Mutating a nanobody against archaeal TusB

The target was TusB, a sulfurtransferase complex subunit from Archaea. The site combined a largely hydrophobic helical surface with neighbouring loops and strands, including the strand near the C terminus.

Target sequence: MKTILFLNKLDPQAISLAEALREKGEEVDAVLIQDAVYLALRGGRYSADVERAVENGVRFYLLENDVEKRGIRHKLTADPELVDYDALVELLLREDRRVLNL

Starting nanobody (VHH): QVQLVETGGGLVQAGGSLRLSCAASGSSFSILVVGWFRQAPGKEREFVATILEVIGKTYYADSVKGRFTISRDNGKNMVYLQMHSLKPEDTAIYYCAALIQDLGQSIEAHLYWGQGTQVTVSS

The predicted pose of the binder on its target:
Amino acid sequence: MKTILFLNKLDPQAISLAEALREKGEEVDAVLIQDAVYLALRGGRYSADVERAVENGVRFYLLENDVEKRGIRHKLTADPELVDYDALVELLLREDRRVLNL
Amino acid sequence: QVQLVETGGGLVQAGGSLRLSCAASGSSFSILVVGWFRQAPGKEREFVATILEVIGKTYYADSVKGRFTISRDNGKNMVYLQMHSLKPEDTAIYYCAALIQDLGQSIEAHLYWGQGTQVTVSS
Repeated sequence: MKTILFLNKLDPQAISLAEALREKGEEVDAVLIQDAVYLALRGGRYSADVERAVENGVRFYLLENDVEKRGIRHKLTADPELVDYDALVELLLREDRRVLNL
Repeated sequence: QVQLVETGGGLVQAGGSLRLSCAASGSSFSILVVGWFRQAPGKEREFVATILEVIGKTYYADSVKGRFTISRDNGKNMVYLQMHSLKPEDTAIYYCAALIQDLGQSIEAHLYWGQGTQVTVSS
């Protein structure tokens, strides 16, 4: 099963869900937009959780525009993939996966 | 369950205009992404235009930029594709597609497709 976790707010419980899905053997992509990009802030409250989730196989994608607008491009932990709007649409409209809107 | 129904297709002369409509029907739902795709005979389905509702942004394939406009009404139940300066190569079946969440029951969003509407542009 391929699952996208689509998150637009700063909610660390999404990280716990991502890891639980990985434990069940799912492929998990976490797509963060708006304030959710702060989850990946280096040295932030949740950076250790994000780092652990990456070690467990969760892939993180952050909307580049939201990262740039917040001035945190060079302050991200775990080297997430930055995506533009075209890549975001492609991720969300793929037929071979389900999307969970958090 | 949500249904998407396209209308507004037809036969039009090159240089003409058409407006396609996509009606989303069903109980309590939220549209996260909605767009138009098209498929010409013998070709793969291709992207035309989309609205990313969460961020309020629209995107267009290069082949239609400046000629087509995607929009929706105030009620969020209707999505439109306004097509101007139509060319024979715009001839295709046009599909509405949307990523939709049922607000009452689940965090899951599902991809839905309409049945398609034929657009034929004659020279």

All structures and binding effects described here were computed, and none was measured. Residues are numbered sequentially along each chain, without an antibody numbering scheme.

In the starting model, the binder's CDR2 lay against target Phe6, Ile33, Tyr85 and Val89, while CDR3 made backbone hydrogen bonds with target Val99 and Asn101. Each step was built on and compared with the reference, the best design up to that point.

Step 1. The predicted binding outcome for L99M+L111F, both in CDR3, was a loss against the starting design. Binder Leu99 had packed against target Leu92 and Val99, whereas methionine reached only Val99. Binder Phe111 kept the leucine's contacts with target Leu93 and Glu95. Either the missing helix contact or the bulkier ring could have been responsible, and neither mutation was kept.

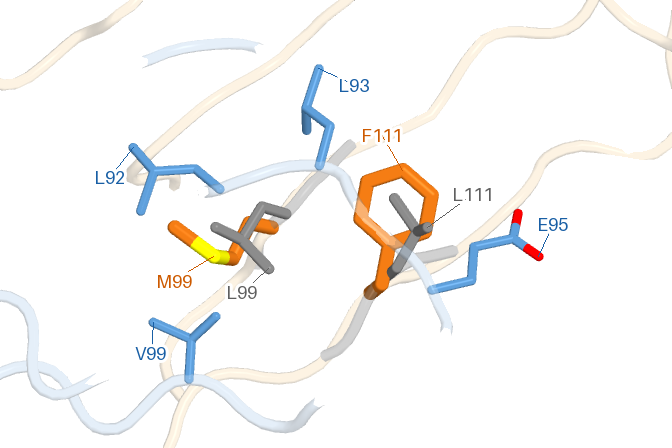
L99M+L111F near target Leu92, Leu93, Glu95 and Val99, with old side chains gray, new ones orange and target residues blue. Throughout, dashed lines are the polar contacts of just the one model drawn; the text follows the consensus of the predictions, so the two can differ.

Step 2. When T50V+V54W was introduced into CDR2, the modelled complex was about as tight as before. Binder Val50 rested on target Val89, as the similarly shaped threonine had. Binder Trp54 still met target Phe6 and Ile33 and extended to Leu88. The site seemed to have room for a large ring, but the pair brought no net benefit and was set aside.

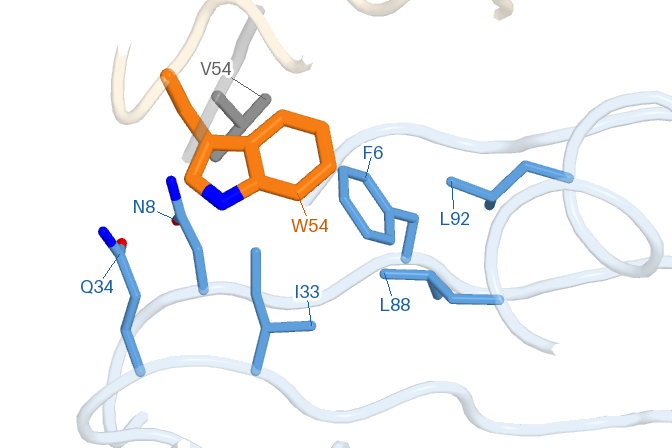
V54W beside target Phe6, Ile33 and Leu88.

Step 3. Per the model, L52V in CDR2 probably left recognition of the target intact. Binder Leu52 had lain against target Tyr85 and Val89, while the shorter valine only grazed Val89. This suggested that close packing at this position contributed little. The reference stayed as it was.

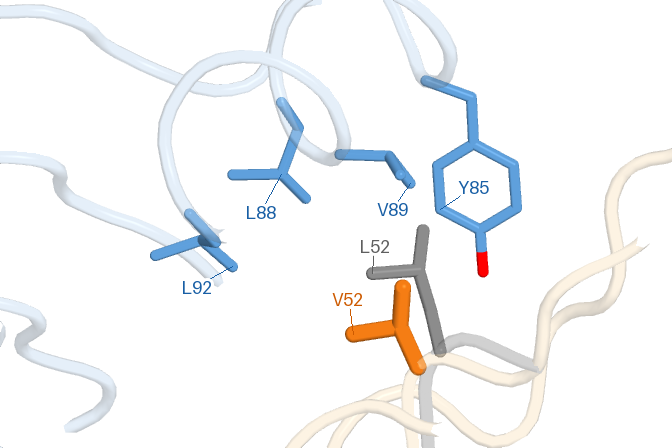
L52V facing target Tyr85, Leu88 and Val89.

Step 4. For V33S in CDR1, the computed outcome was a loss of binding strength. Binder Val33 had contacted target Leu93, and the serine variant could not be placed with confidence. A small hydroxyl side chain would plausibly cover a leucine less well, although there was no reliable structure to support that reading. Valine was retained.

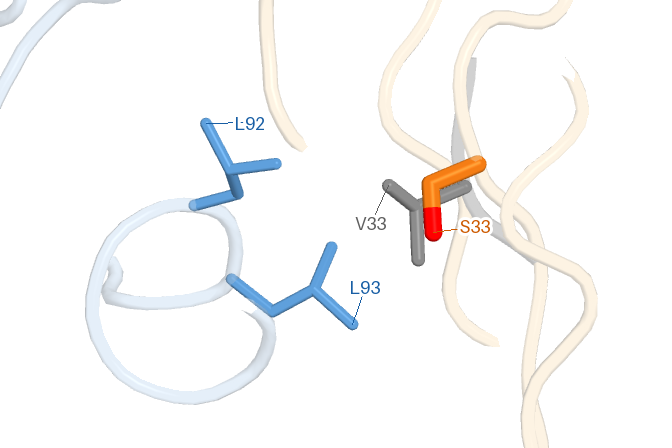
V33S near target Leu92 and Leu93.

Step 5. With L99I+I107F in CDR3, the complex was predicted to be weaker. Binder Ile99 kept target Leu92 and Val99 and added Leu93. Binder Phe107 preserved the backbone hydrogen bond to target Asn101, but its packing moved from Leu100 to Leu102. The contacts did not clearly explain the loss or assign it to one mutation, and both were dropped.

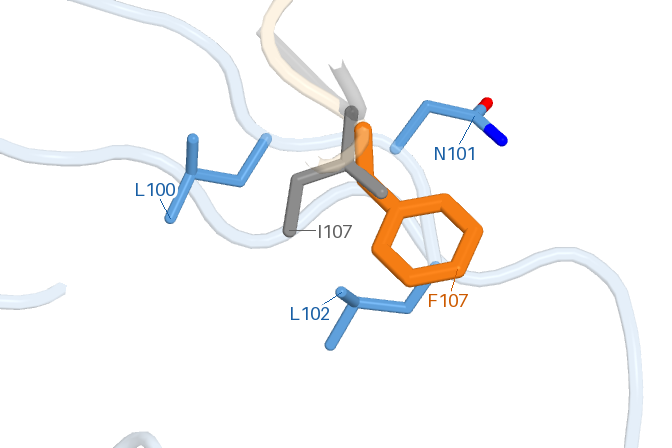
I107F alongside target Leu100, Asn101 and Leu102.

Step 6. According to the model, L99I+E108N in CDR3 probably impaired recognition severely. In the reference, binder Leu99 touched target Leu92 and Val99, and binder Glu108 formed a salt bridge with target Arg98 while leaning on Leu100. The variant had no dependable bound arrangement. The shorter, neutral asparagine could not supply that charge pairing, which may have mattered, but its effect was not separated from that of L99I. The pair was rejected.

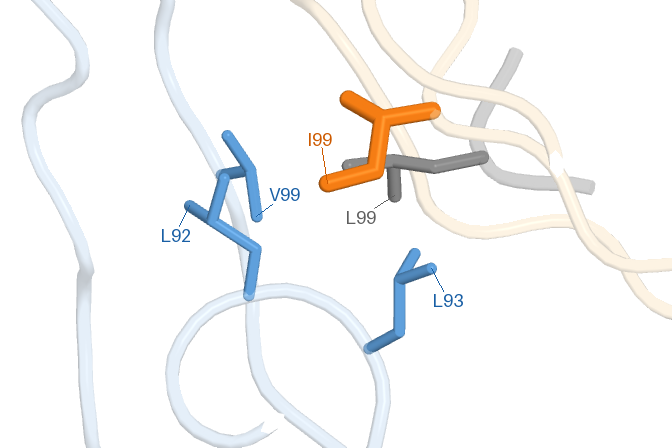
L99I near target Leu92, Leu93 and Val99.

Step 7. The predicted result for L99P alone was a loss relative to the reference. Where the binder's leucine had spanned target Leu92 and Val99, the proline's placement was uncertain. Proline has less reach, lacks a backbone NH and restricts the chain, any of which might have disturbed the start of CDR3. Leucine stayed.

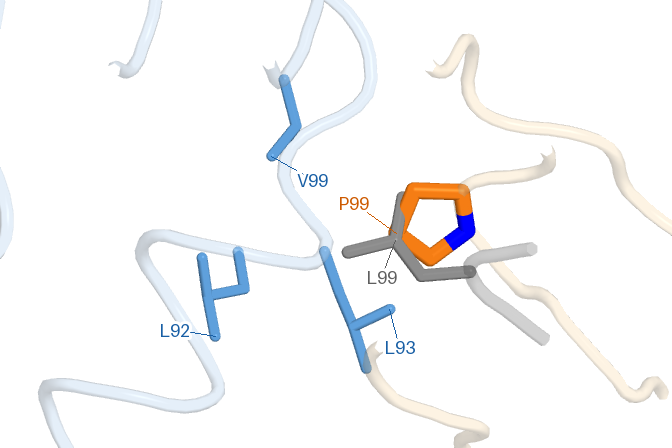
L99P with target Leu92, Leu93 and Val99.

Step 8. When A109I was introduced into CDR3, the computed complex was weaker. Binder Ala109 had both packed against target Val99 and hydrogen-bonded to it, backbone to backbone. No trustworthy geometry emerged for isoleucine, so it remained an inference that a branched side chain crowded this close approach. Alanine was kept.

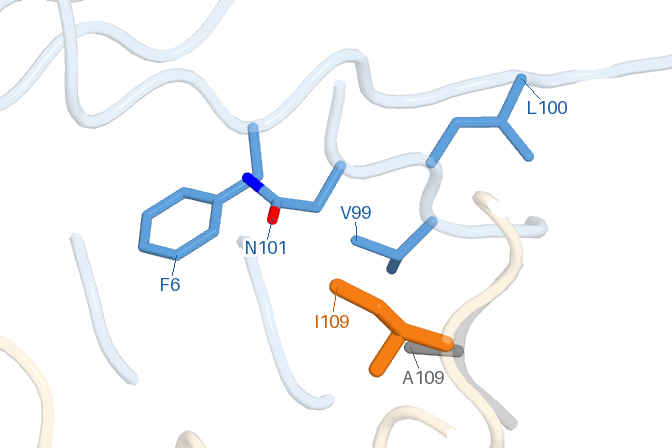
A109I beside target Phe6, Val99, Leu100 and Asn101.

Step 9. Per the model, I55M in CDR2 probably left recognition unchanged. Binder Ile55 had only brushed target Ile33, Gln34, Leu63 and Tyr85, and methionine settled against all of them. The cost of ordering a flexible side chain may have offset the fuller packing. The mutation was not carried forward.

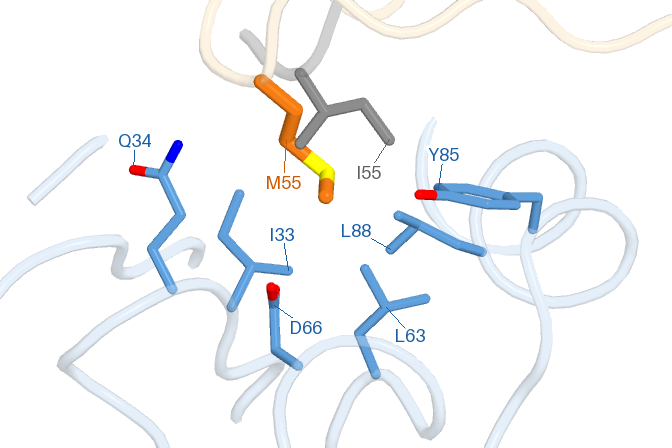
I55M among target Ile33, Gln34, Leu63 and Tyr85.

Step 10. Against the reference, L111Y in CDR3 came out as a predicted loss. Binder Tyr111 retained the leucine's contacts with target Leu93 and Glu95, and it also packed against Leu92 and hydrogen-bonded to its backbone. These additions did not account for the result. Step 1 had also put a ring here, hinting that aromatic bulk fitted poorly. The starting design remained the reference.

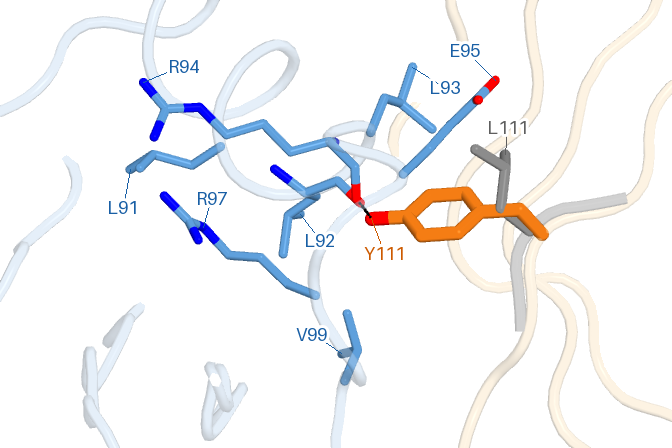
L111Y next to target Leu92, Leu93 and Glu95.

Step 11. With K57V in CDR2, the modelled complex was tighter. Binder Lys57 had made only glancing contact with target Tyr85, whereas valine packed against it. A compact, nonpolar side chain probably suited this aromatic residue on the helix better than a long, charged one. The K57V design became the reference.

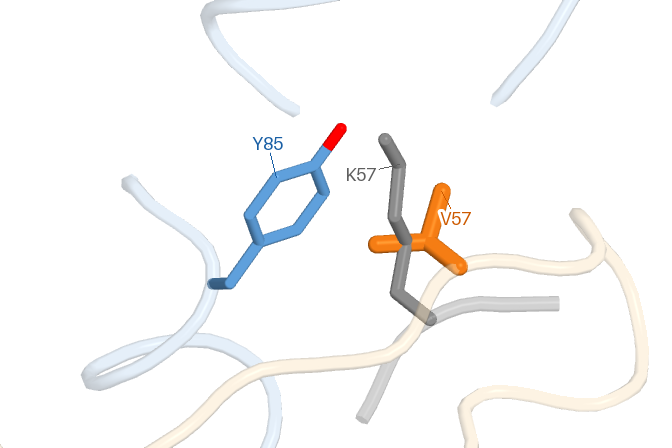
K57V beside target Tyr85.

Step 12. The model indicated that Y59S+A109K, in CDR2 and CDR3 respectively, probably impaired recognition greatly. Binder Tyr59 had covered target Tyr85 and Asp86, while serine offered just a hydrogen bond to Asp86. Binder Lys109 held the backbone bond to target Val99 but packed against Asn101 instead. Elsewhere, binder Leu32 shifted from target Asn101 to Phe6, binder Leu52 lost target Tyr85, and binder Val54 lost target Ile33. Such scattered changes suggested that the nanobody sat differently, though neither mutation could be singled out. Both were discarded.

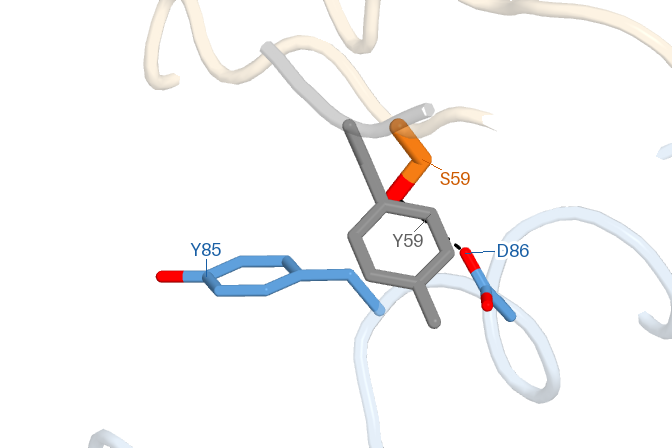
Y59S near target Tyr85 and Asp86.

Step 13. The computed binding outcome for V54D in CDR2 was a loss. Binder Val54 had packed against target Phe6 and Ile33 and made a backbone hydrogen bond to Gln34. Aspartate held no consistent contact, and binder Ile55 also lost its packing on target Tyr85. Since tryptophan had been tolerated in step 2, the likely problem was a charge facing a hydrophobic patch. Valine remained.

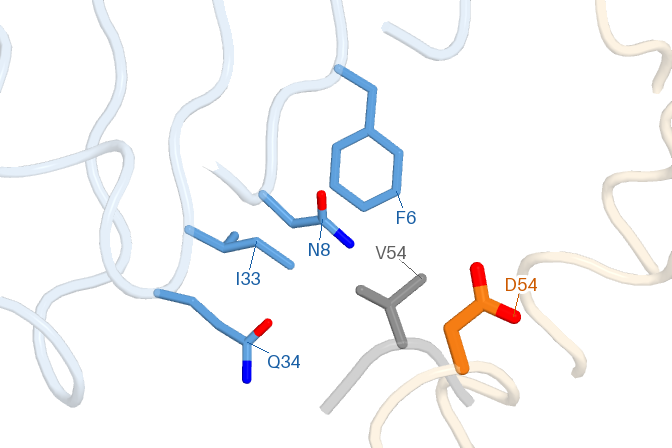
V54D with target Phe6, Asn8, Ile33 and Gln34.

Step 14. When L52I+I55L was introduced into CDR2, the complex was predicted to be tighter. Binder Ile52 kept target Val89 but gave up Tyr85 and Leu88. Binder Leu55 added target Ile33 and Leu63 to the isoleucine's Gln34 and Tyr85, while binder Val54 lost Ile33. Leucine may have filled this recess with less flexibility than methionine, which had reached the same residues without benefit, but the gain belonged to the pair. Both mutations joined K57V in the reference.

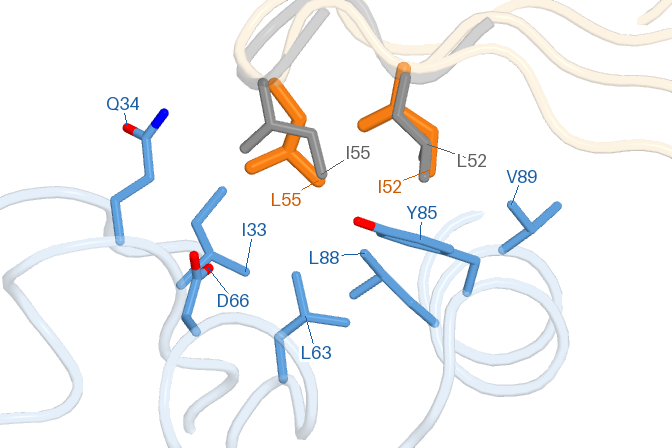
L52I+I55L among target Ile33, Gln34, Leu63, Tyr85 and Val89.

Step 15. Per the model, S28P+L55I probably impaired recognition. Binder position 28, in CDR1, had no stable target contact as either serine or proline. The restored binder Ile55 kept target Gln34 and Tyr85 but lost Ile33 and Leu63, although binder Ile52 picked up Tyr85 and binder Val54 regained Ile33. This was consistent with a preference for leucine at position 55, though proline could also have altered CDR1. The reference was unchanged.

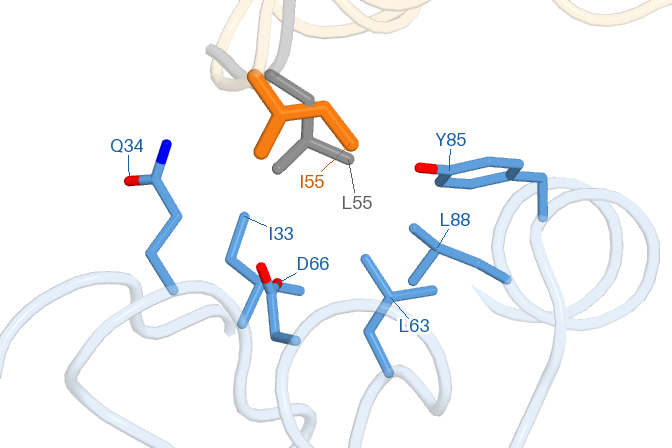
L55I near target Ile33, Gln34, Leu63 and Tyr85.

Step 16. For I107P in CDR3, the predicted binding outcome was a wash. Binder Pro107 exchanged packing on target Leu100 for Leu102 and kept the backbone hydrogen bond to Asn101, presumably through its carbonyl. The salt bridge from binder Glu108 to target Arg98 disappeared without a net penalty, which cautioned against attributing step 6 to that bridge alone. The mutation was not adopted.

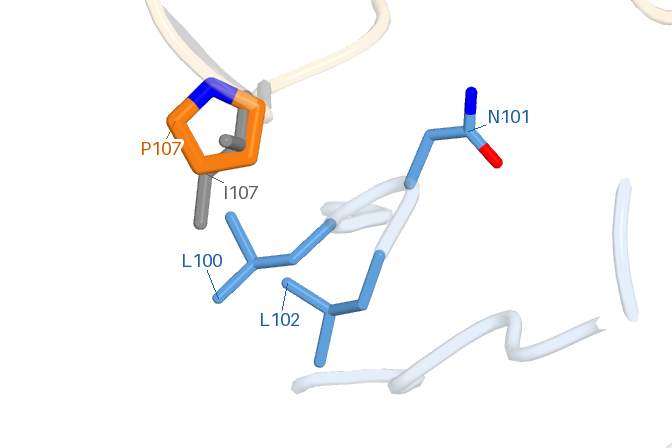
I107P alongside target Leu100, Asn101 and Leu102.

The best design was that of step 14, carrying L52I+I55L+K57V. It was predicted to bind far better than the starting nanobody, with moderate confidence in the modelled interface.

Final sequence: QVQLVETGGGLVQAGGSLRLSCAASGSSFSILVVGWFRQAPGKEREFVATIIEVLGVTYYADSVKGRFTISRDNGKNMVYLQMHSLKPEDTAIYYCAALIQDLGQSIEAHLYWGQGTQVTVSS

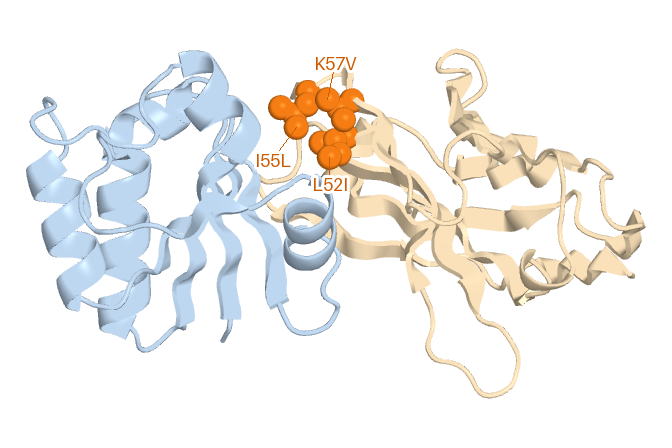
The whole final complex, with the target pale blue, the binder pale orange and the side chains of L52I+I55L+K57V as orange spheres.

Against TusB, the predictions favored compact hydrophobic side chains in the binder's CDR2: valine at 57 against target Tyr85, and leucine at 55 among target Ile33, Gln34, Leu63 and Tyr85, paired with isoleucine at 52 on target Val89. Binder position 54 appeared to need a nonpolar residue near target Phe6, with some latitude in size. The best design also kept binder Tyr59 over target Tyr85 and Asp86.

Elsewhere, the predictions favored preserving CDR3's backbone pairing with target Val99 and Asn101, along with the binder's small Ala109 and aliphatic Val33, Leu99 and Leu111. Binder position 107 tolerated proline, while Glu108 was safer retained. The untested framework contacts also persisted, with binder Phe37 on target Leu93 and binder Arg45 and Trp113 at target Glu95. The binder changes to avoid were a negative charge at 54, serine at 33, proline at 99, bulk at 109 and aromatic rings at 111. Added contacts alone were a poor guide to predicted binding strength.